The target is a GNAT family protein from Leuconostoc falkenbergense.

Target sequence: MSICTADWFANLVGKHNRLRETDDILILAIFDKNHNHIGMIDVATLARTNMAWGELGYFIHNQLWRQGFAFEALSALMPYLAGNAGFHRIEAHVALENYASQNLLKKLGFSFETVRKGFMFENNKWTDKAVFYRNLN

Starting nanobody, numbered sequentially along the chain: QVQLQESGGGLVQAGGSLRLSCAASGTISGRYFTGWYRQAPGKQREWVAGITDNGRTQYADFVKGRFTISRDNAKNTVFLQMNSLKPEDTAVYYCNRRPLGSAYDEEPWGKGTQVTVSS

All structures and binding effects here are computed, not measured.

What does Y104T+E107L do to the binder's CDR3?

The pair is predicted to be beneficial and becomes the running best. T104 gives up the tyrosine's packing against target Y58 but keeps the backbone hydrogen bond to it, suggesting that the ring is dispensable. Neither glutamate nor leucine at 107 makes steady contact, so the contacts leave the gain unexplained.

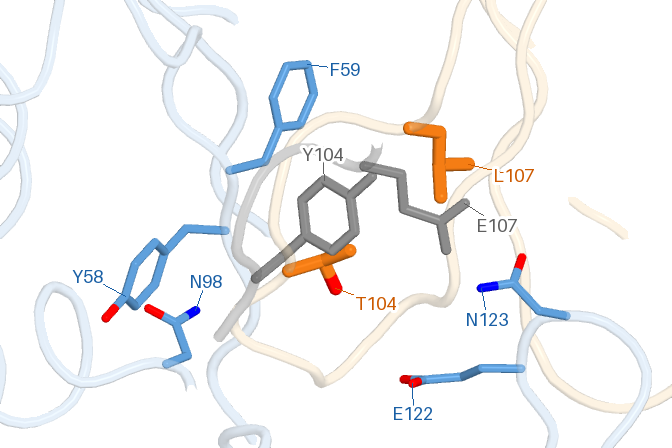
Y104T+E107L is shown near target Y58, F59 and E122, with old side chains gray, new ones orange and target residues blue. The close-ups each come from a single predicted structure, whose polar contacts are dashed; a bond that most other predictions lack is treated as absent in the text.

How does S29F+S102Q compare?

The predicted effect is neutral, so the running best stays. In CDR1, F29 lies against target F121 and W126, where serine only brushed F121. Q102 keeps hydrogen bonds to target Y58 and K129 and meets M120, but loses those to H93 and E122. Gains and losses may cancel.

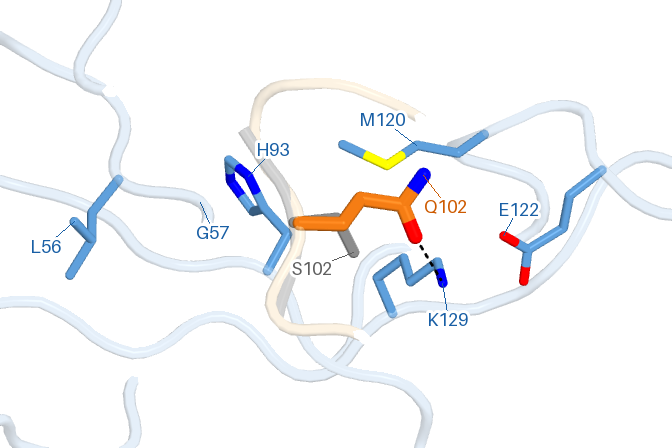
S102Q is shown with target H93, M120, E122 and K129.

What happens with R56K+D105S?

This variant is predicted to be neutral and is set aside. In CDR2, lysine loses arginine's hydrogen bond to the target I25 backbone, while S105 loses aspartate's bond to target N98. Neither bond appears essential.

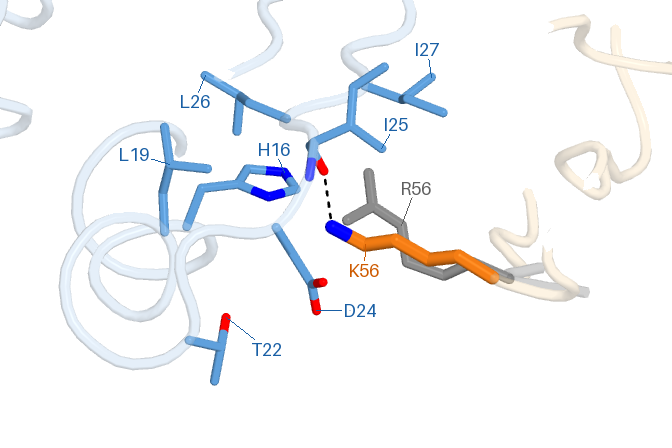
R56K is shown beside target D24, I25 and I27.

Does S29W+L107Q make a difference?

The prediction is neutral, and neither change is kept. W29 rests on target F121 and W126, as phenylalanine did, while Q107 only grazes target N123. Covering this aromatic patch seems to add little.

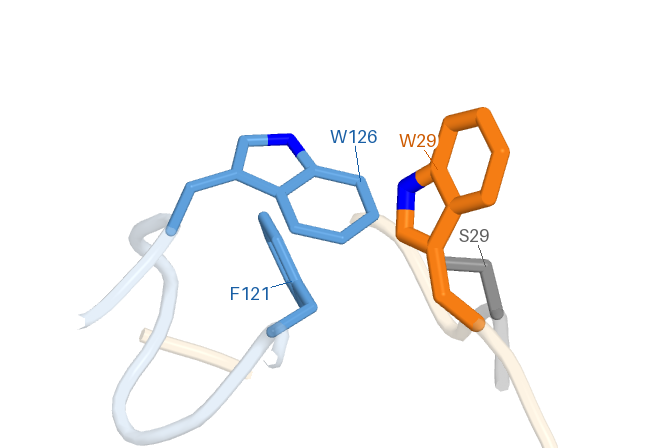
S29W is shown with target F121 and W126.

What about Q58M+L100I?

It is predicted to be neutral, leaving the running best in place. Binder M58 still leans on target I27 but cannot make glutamine's hydrogen bond to that backbone. I100, like leucine, sits against target I25 and D42, as suits a swap between similar hydrophobic side chains.

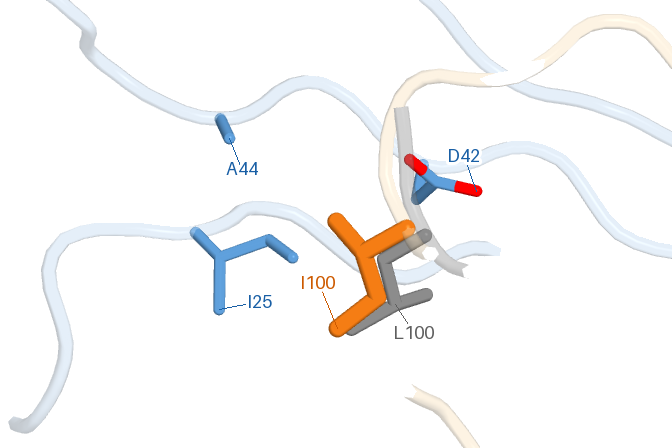
L100I is shown with target I25 and D42.

How does CDR3 respond to G101D+S102I?

The pair is predicted to be strongly deleterious and is dropped. Before, the G101 backbone bonded to target D42, and S102 to target Y58, H93, E122 and K129. The variant cannot be placed reliably on the target. Aspartate may crowd a spot suited to glycine, or isoleucine may fit poorly among polar partners.

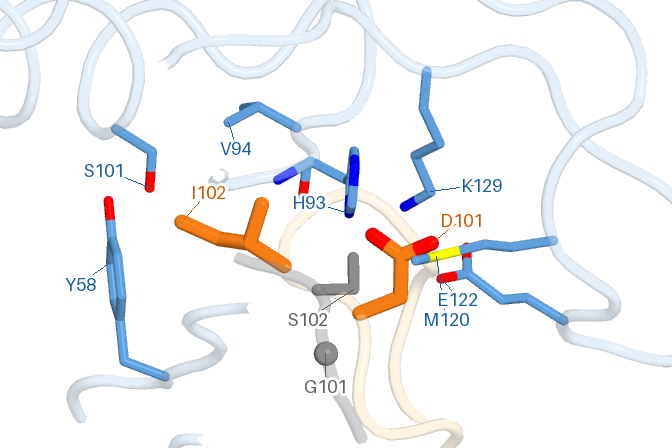
G101D+S102I is laid onto the earlier design's pose, near target Y58, H93, E122 and K129.

What comes of P99D+S102A?

A deleterious effect is predicted, so the running best holds. P99 rested against target E122, and aspartate puts a like charge there. A102 loses serine's hydrogen bonds, while binder R98 loses its salt bridge to target D42 and binder A103 its backbone bond to H93. Repulsion and lost bonding could both contribute.

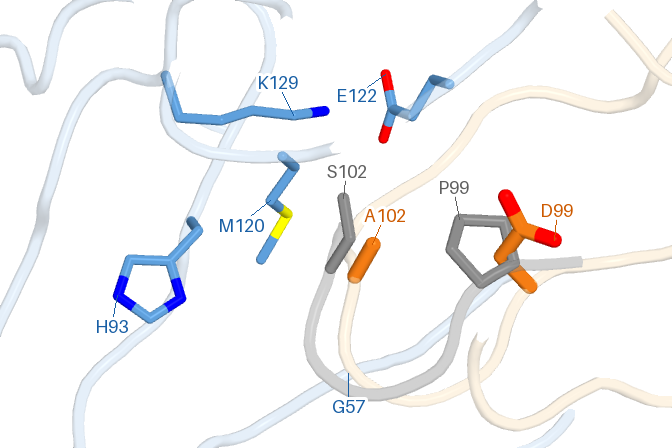
P99D+S102A is shown with target H93, E122 and K129.

How does S102E+D105T fare?

Predicted to be beneficial, it becomes the running best. E102 keeps the backbone bond to target Y58 and forms a salt bridge with K129, which may outweigh losing serine's bonds to H93 and E122 and sitting near E122's negative charge. T105 loses the bond to target N98, while binder A103 gains one to target S101 and binder W109 meets H61. Neither change can be credited alone.

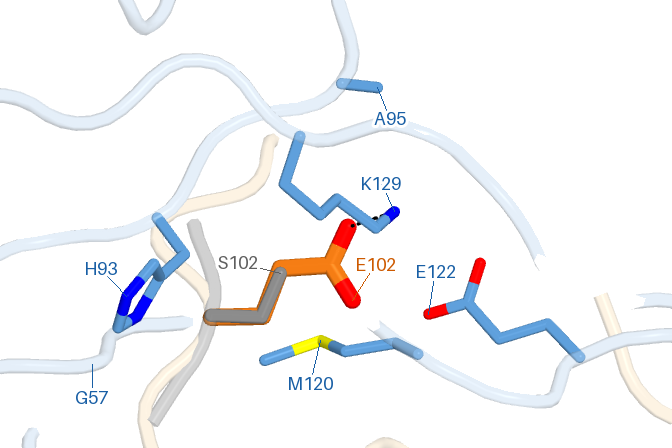
S102E is shown with target H93, E122 and K129.

What is the effect of T105V+L107N?

It is predicted to be deleterious and is not kept. V105 replaces threonine's light contacts with packing against target W65, and N107 loses leucine's faint touch on F59. Removing the hydroxyl at 105 or the hydrophobic group at 107 might matter, but the contacts give no clear reason.

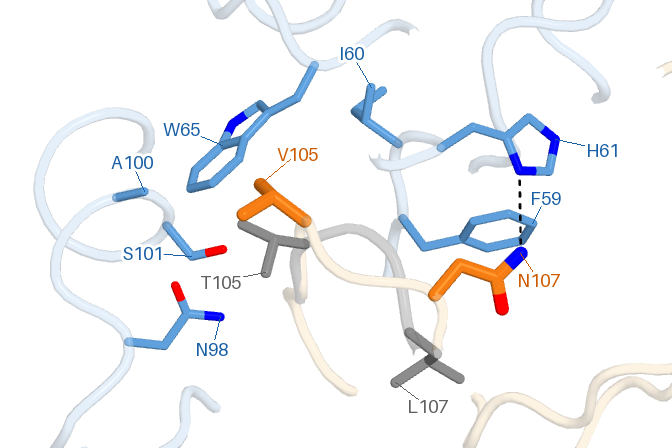
T105V+L107N is shown near target F59, W65 and N98.

And L100F+E106N?

These changes are predicted to be neutral together and are left behind. F100 reaches target I27 as well as I25 and D42. N106 gives up glutamate's packing against target F59, H61 and N62 and its backbone bond to I60. The larger ring may offset that loss.

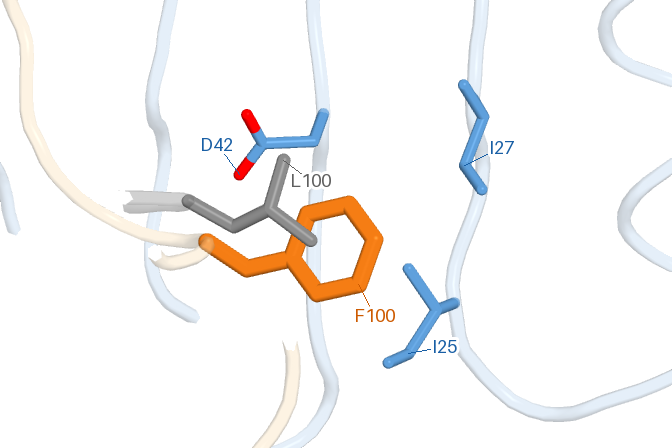
L100F is shown with target I25, I27 and D42.

What does G26S+R98G bring?

A strongly deleterious effect is predicted, and the variant is discarded. Position 26, in CDR1, hardly meets the target either way. R98, however, forms a salt bridge with target D42 and lies along F59, and glycine has no side chain for either job. Binder G101 also loses a bond to H93. Losing arginine is the likelier cause.

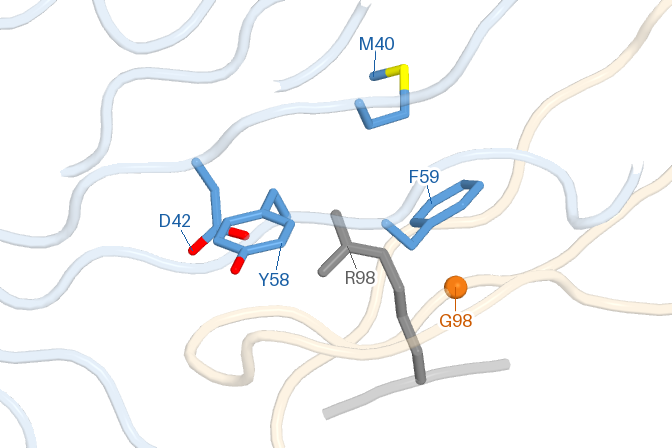
R98G is shown with target D42 and F59.

How does R98H+T104I perform?

The variant is predicted to be deleterious, so the running best is unchanged. H98 still contacts target F59 but, shorter and mostly uncharged, makes no salt bridge to D42. I104 keeps the backbone bond to target Y58 but loses threonine's contact with F59. Either loss could matter.

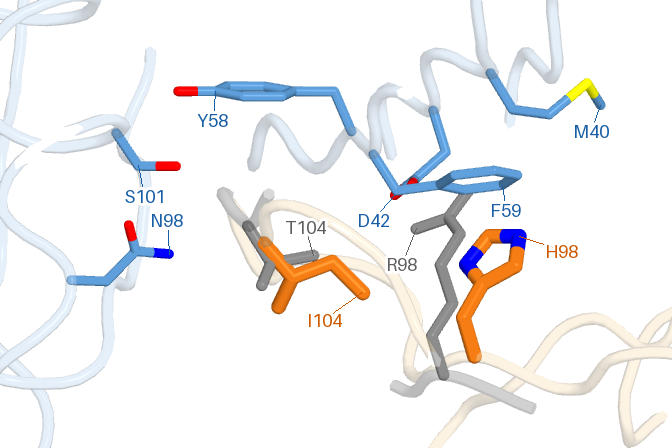
R98H+T104I is shown with target D42, Y58 and F59.

What follows from R56P+R98W?

The prediction is deleterious, and the pair is dropped. P56 loses the hydrogen bond to target I25, and binder Q58 stops packing against I27. W98 covers target M40 and F59 but cannot pair with D42. Every replacement of R98 so far loses that salt bridge and fares worse, suggesting that bulk cannot substitute for charge.

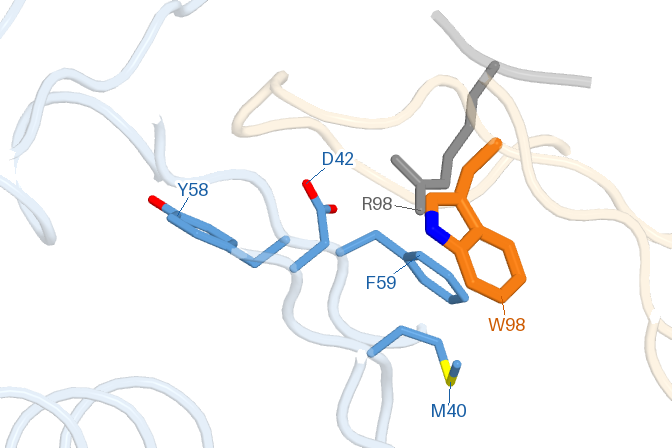
R98W is shown with target M40, D42 and F59.

What if the pair is S29L+R56P?

It is predicted to be neutral and is not carried forward. L29 settles against target F121 and W126, which serine only skimmed, and P56 again loses the I25 bond. Since proline is tolerated here, R98W probably caused the previous variant's decline.

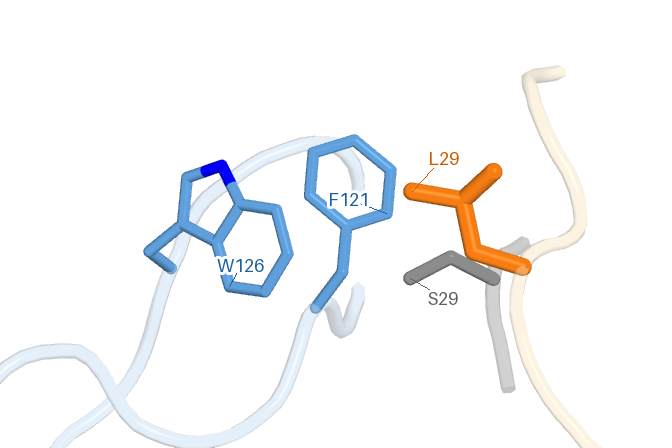
S29L is shown with target F121 and W126.

What happens when T104Y+T105D restores two starting residues?

The reversal is predicted to be deleterious, so both threonines stay. Y104 keeps the backbone bond to target Y58 and adds a hydrogen bond to E122, but loses contact with F59. D105 touches the target only lightly, as threonine did, and binder A103 loses its bond to target S101. Small, uncharged side chains may seat this stretch better.

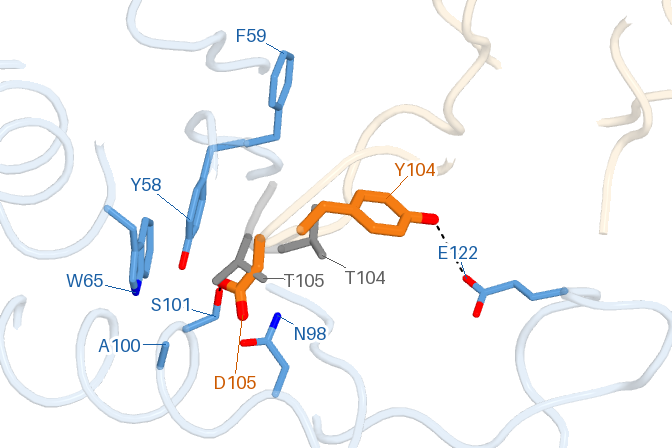
T104Y+T105D is shown near target Y58, F59, S101 and E122.

Where does P99L+L107P leave the design?

With a neutral prediction, the running best stands. L99 contacts target M120, whereas proline skimmed E122, and P107 sits more closely against F59 than leucine did. Binder E106 gains a hydrogen bond to target H61 as binder W109 loses contact with it. Both changed positions seem to tolerate another nonpolar residue.

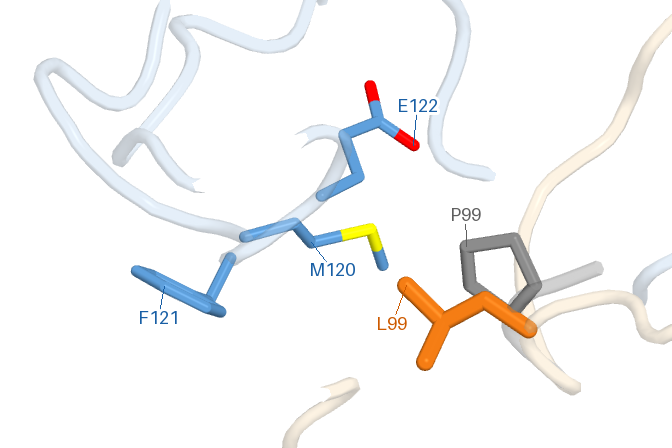
P99L is shown with target M120, F121 and E122.

What does R56L+Q58V do in CDR2?

It is predicted to be beneficial and becomes the running best. Hydrogen bonds to the target I25 and I27 backbones give way to packing: L56 against K15 and H16, and V58 against V13, which framework W47 now also meets. Binder G101 gains a backbone bond to target H93. Compact hydrophobic side chains may suit this strand, though the changes are not tested separately.

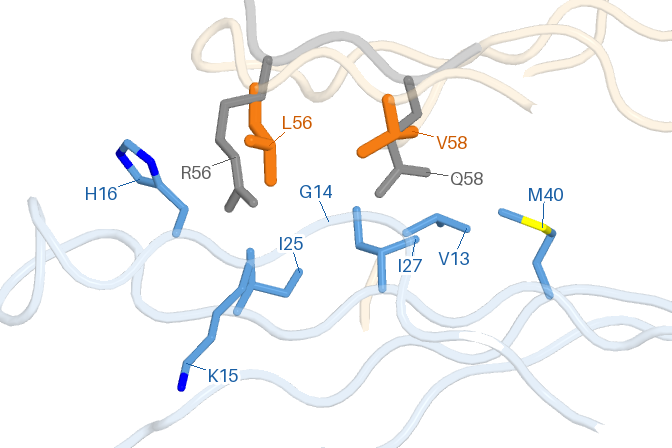
R56L+Q58V is shown with target V13, K15, H16, I25 and I27.

Which design is best overall?

It carries R56L+Q58V+S102E+Y104T+D105T+E107L and is predicted to bind far better than the starting nanobody, with a confidently modelled interface.

Final sequence: QVQLQESGGGLVQAGGSLRLSCAASGTISGRYFTGWYRQAPGKQREWVAGITDNGLTVYADFVKGRFTISRDNAKNTVFLQMNSLKPEDTAVYYCNRRPLGEATTELPWGKGTQVTVSS

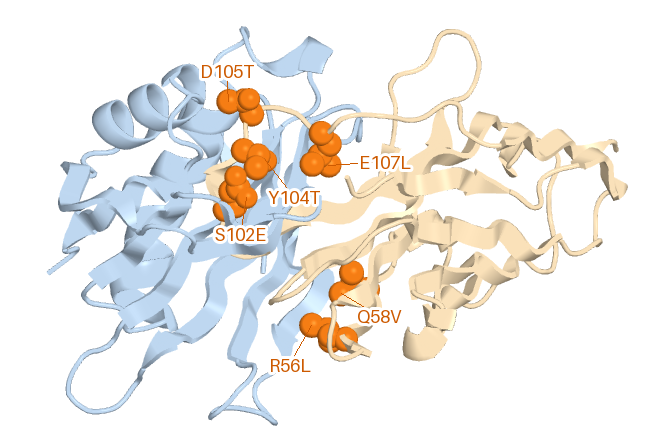
The final complex is shown with the target pale blue, the binder pale orange and side chains that differ from the start as orange spheres.

What does this target want from a binder?

The predictions favor a CDR3 that bonds through its backbone to target D42, Y58 and H93, with arginine at binder position 98 pairing with D42 and lying against F59. They favor keeping glycine at 101 and a polar side chain at 102, with glutamate reaching target K129 in the best design. Threonines suit 104 and 105, and nonpolar residues suit 99, 100 and 107.

Outside CDR3, they favor compact hydrophobic residues at 56 and 58, facing target V13, K15 and H16. Binder F33, Y37 and W47 add aromatic packing around target M40 and F59, though they are never varied. Extra bulk at 29 brings no evident gain.

The predictions argue against replacing R98, against aspartate at 99 or 101, and against alanine or isoleucine at 102. Each of these warnings comes from paired changes, so the share due to any single residue remains an inference.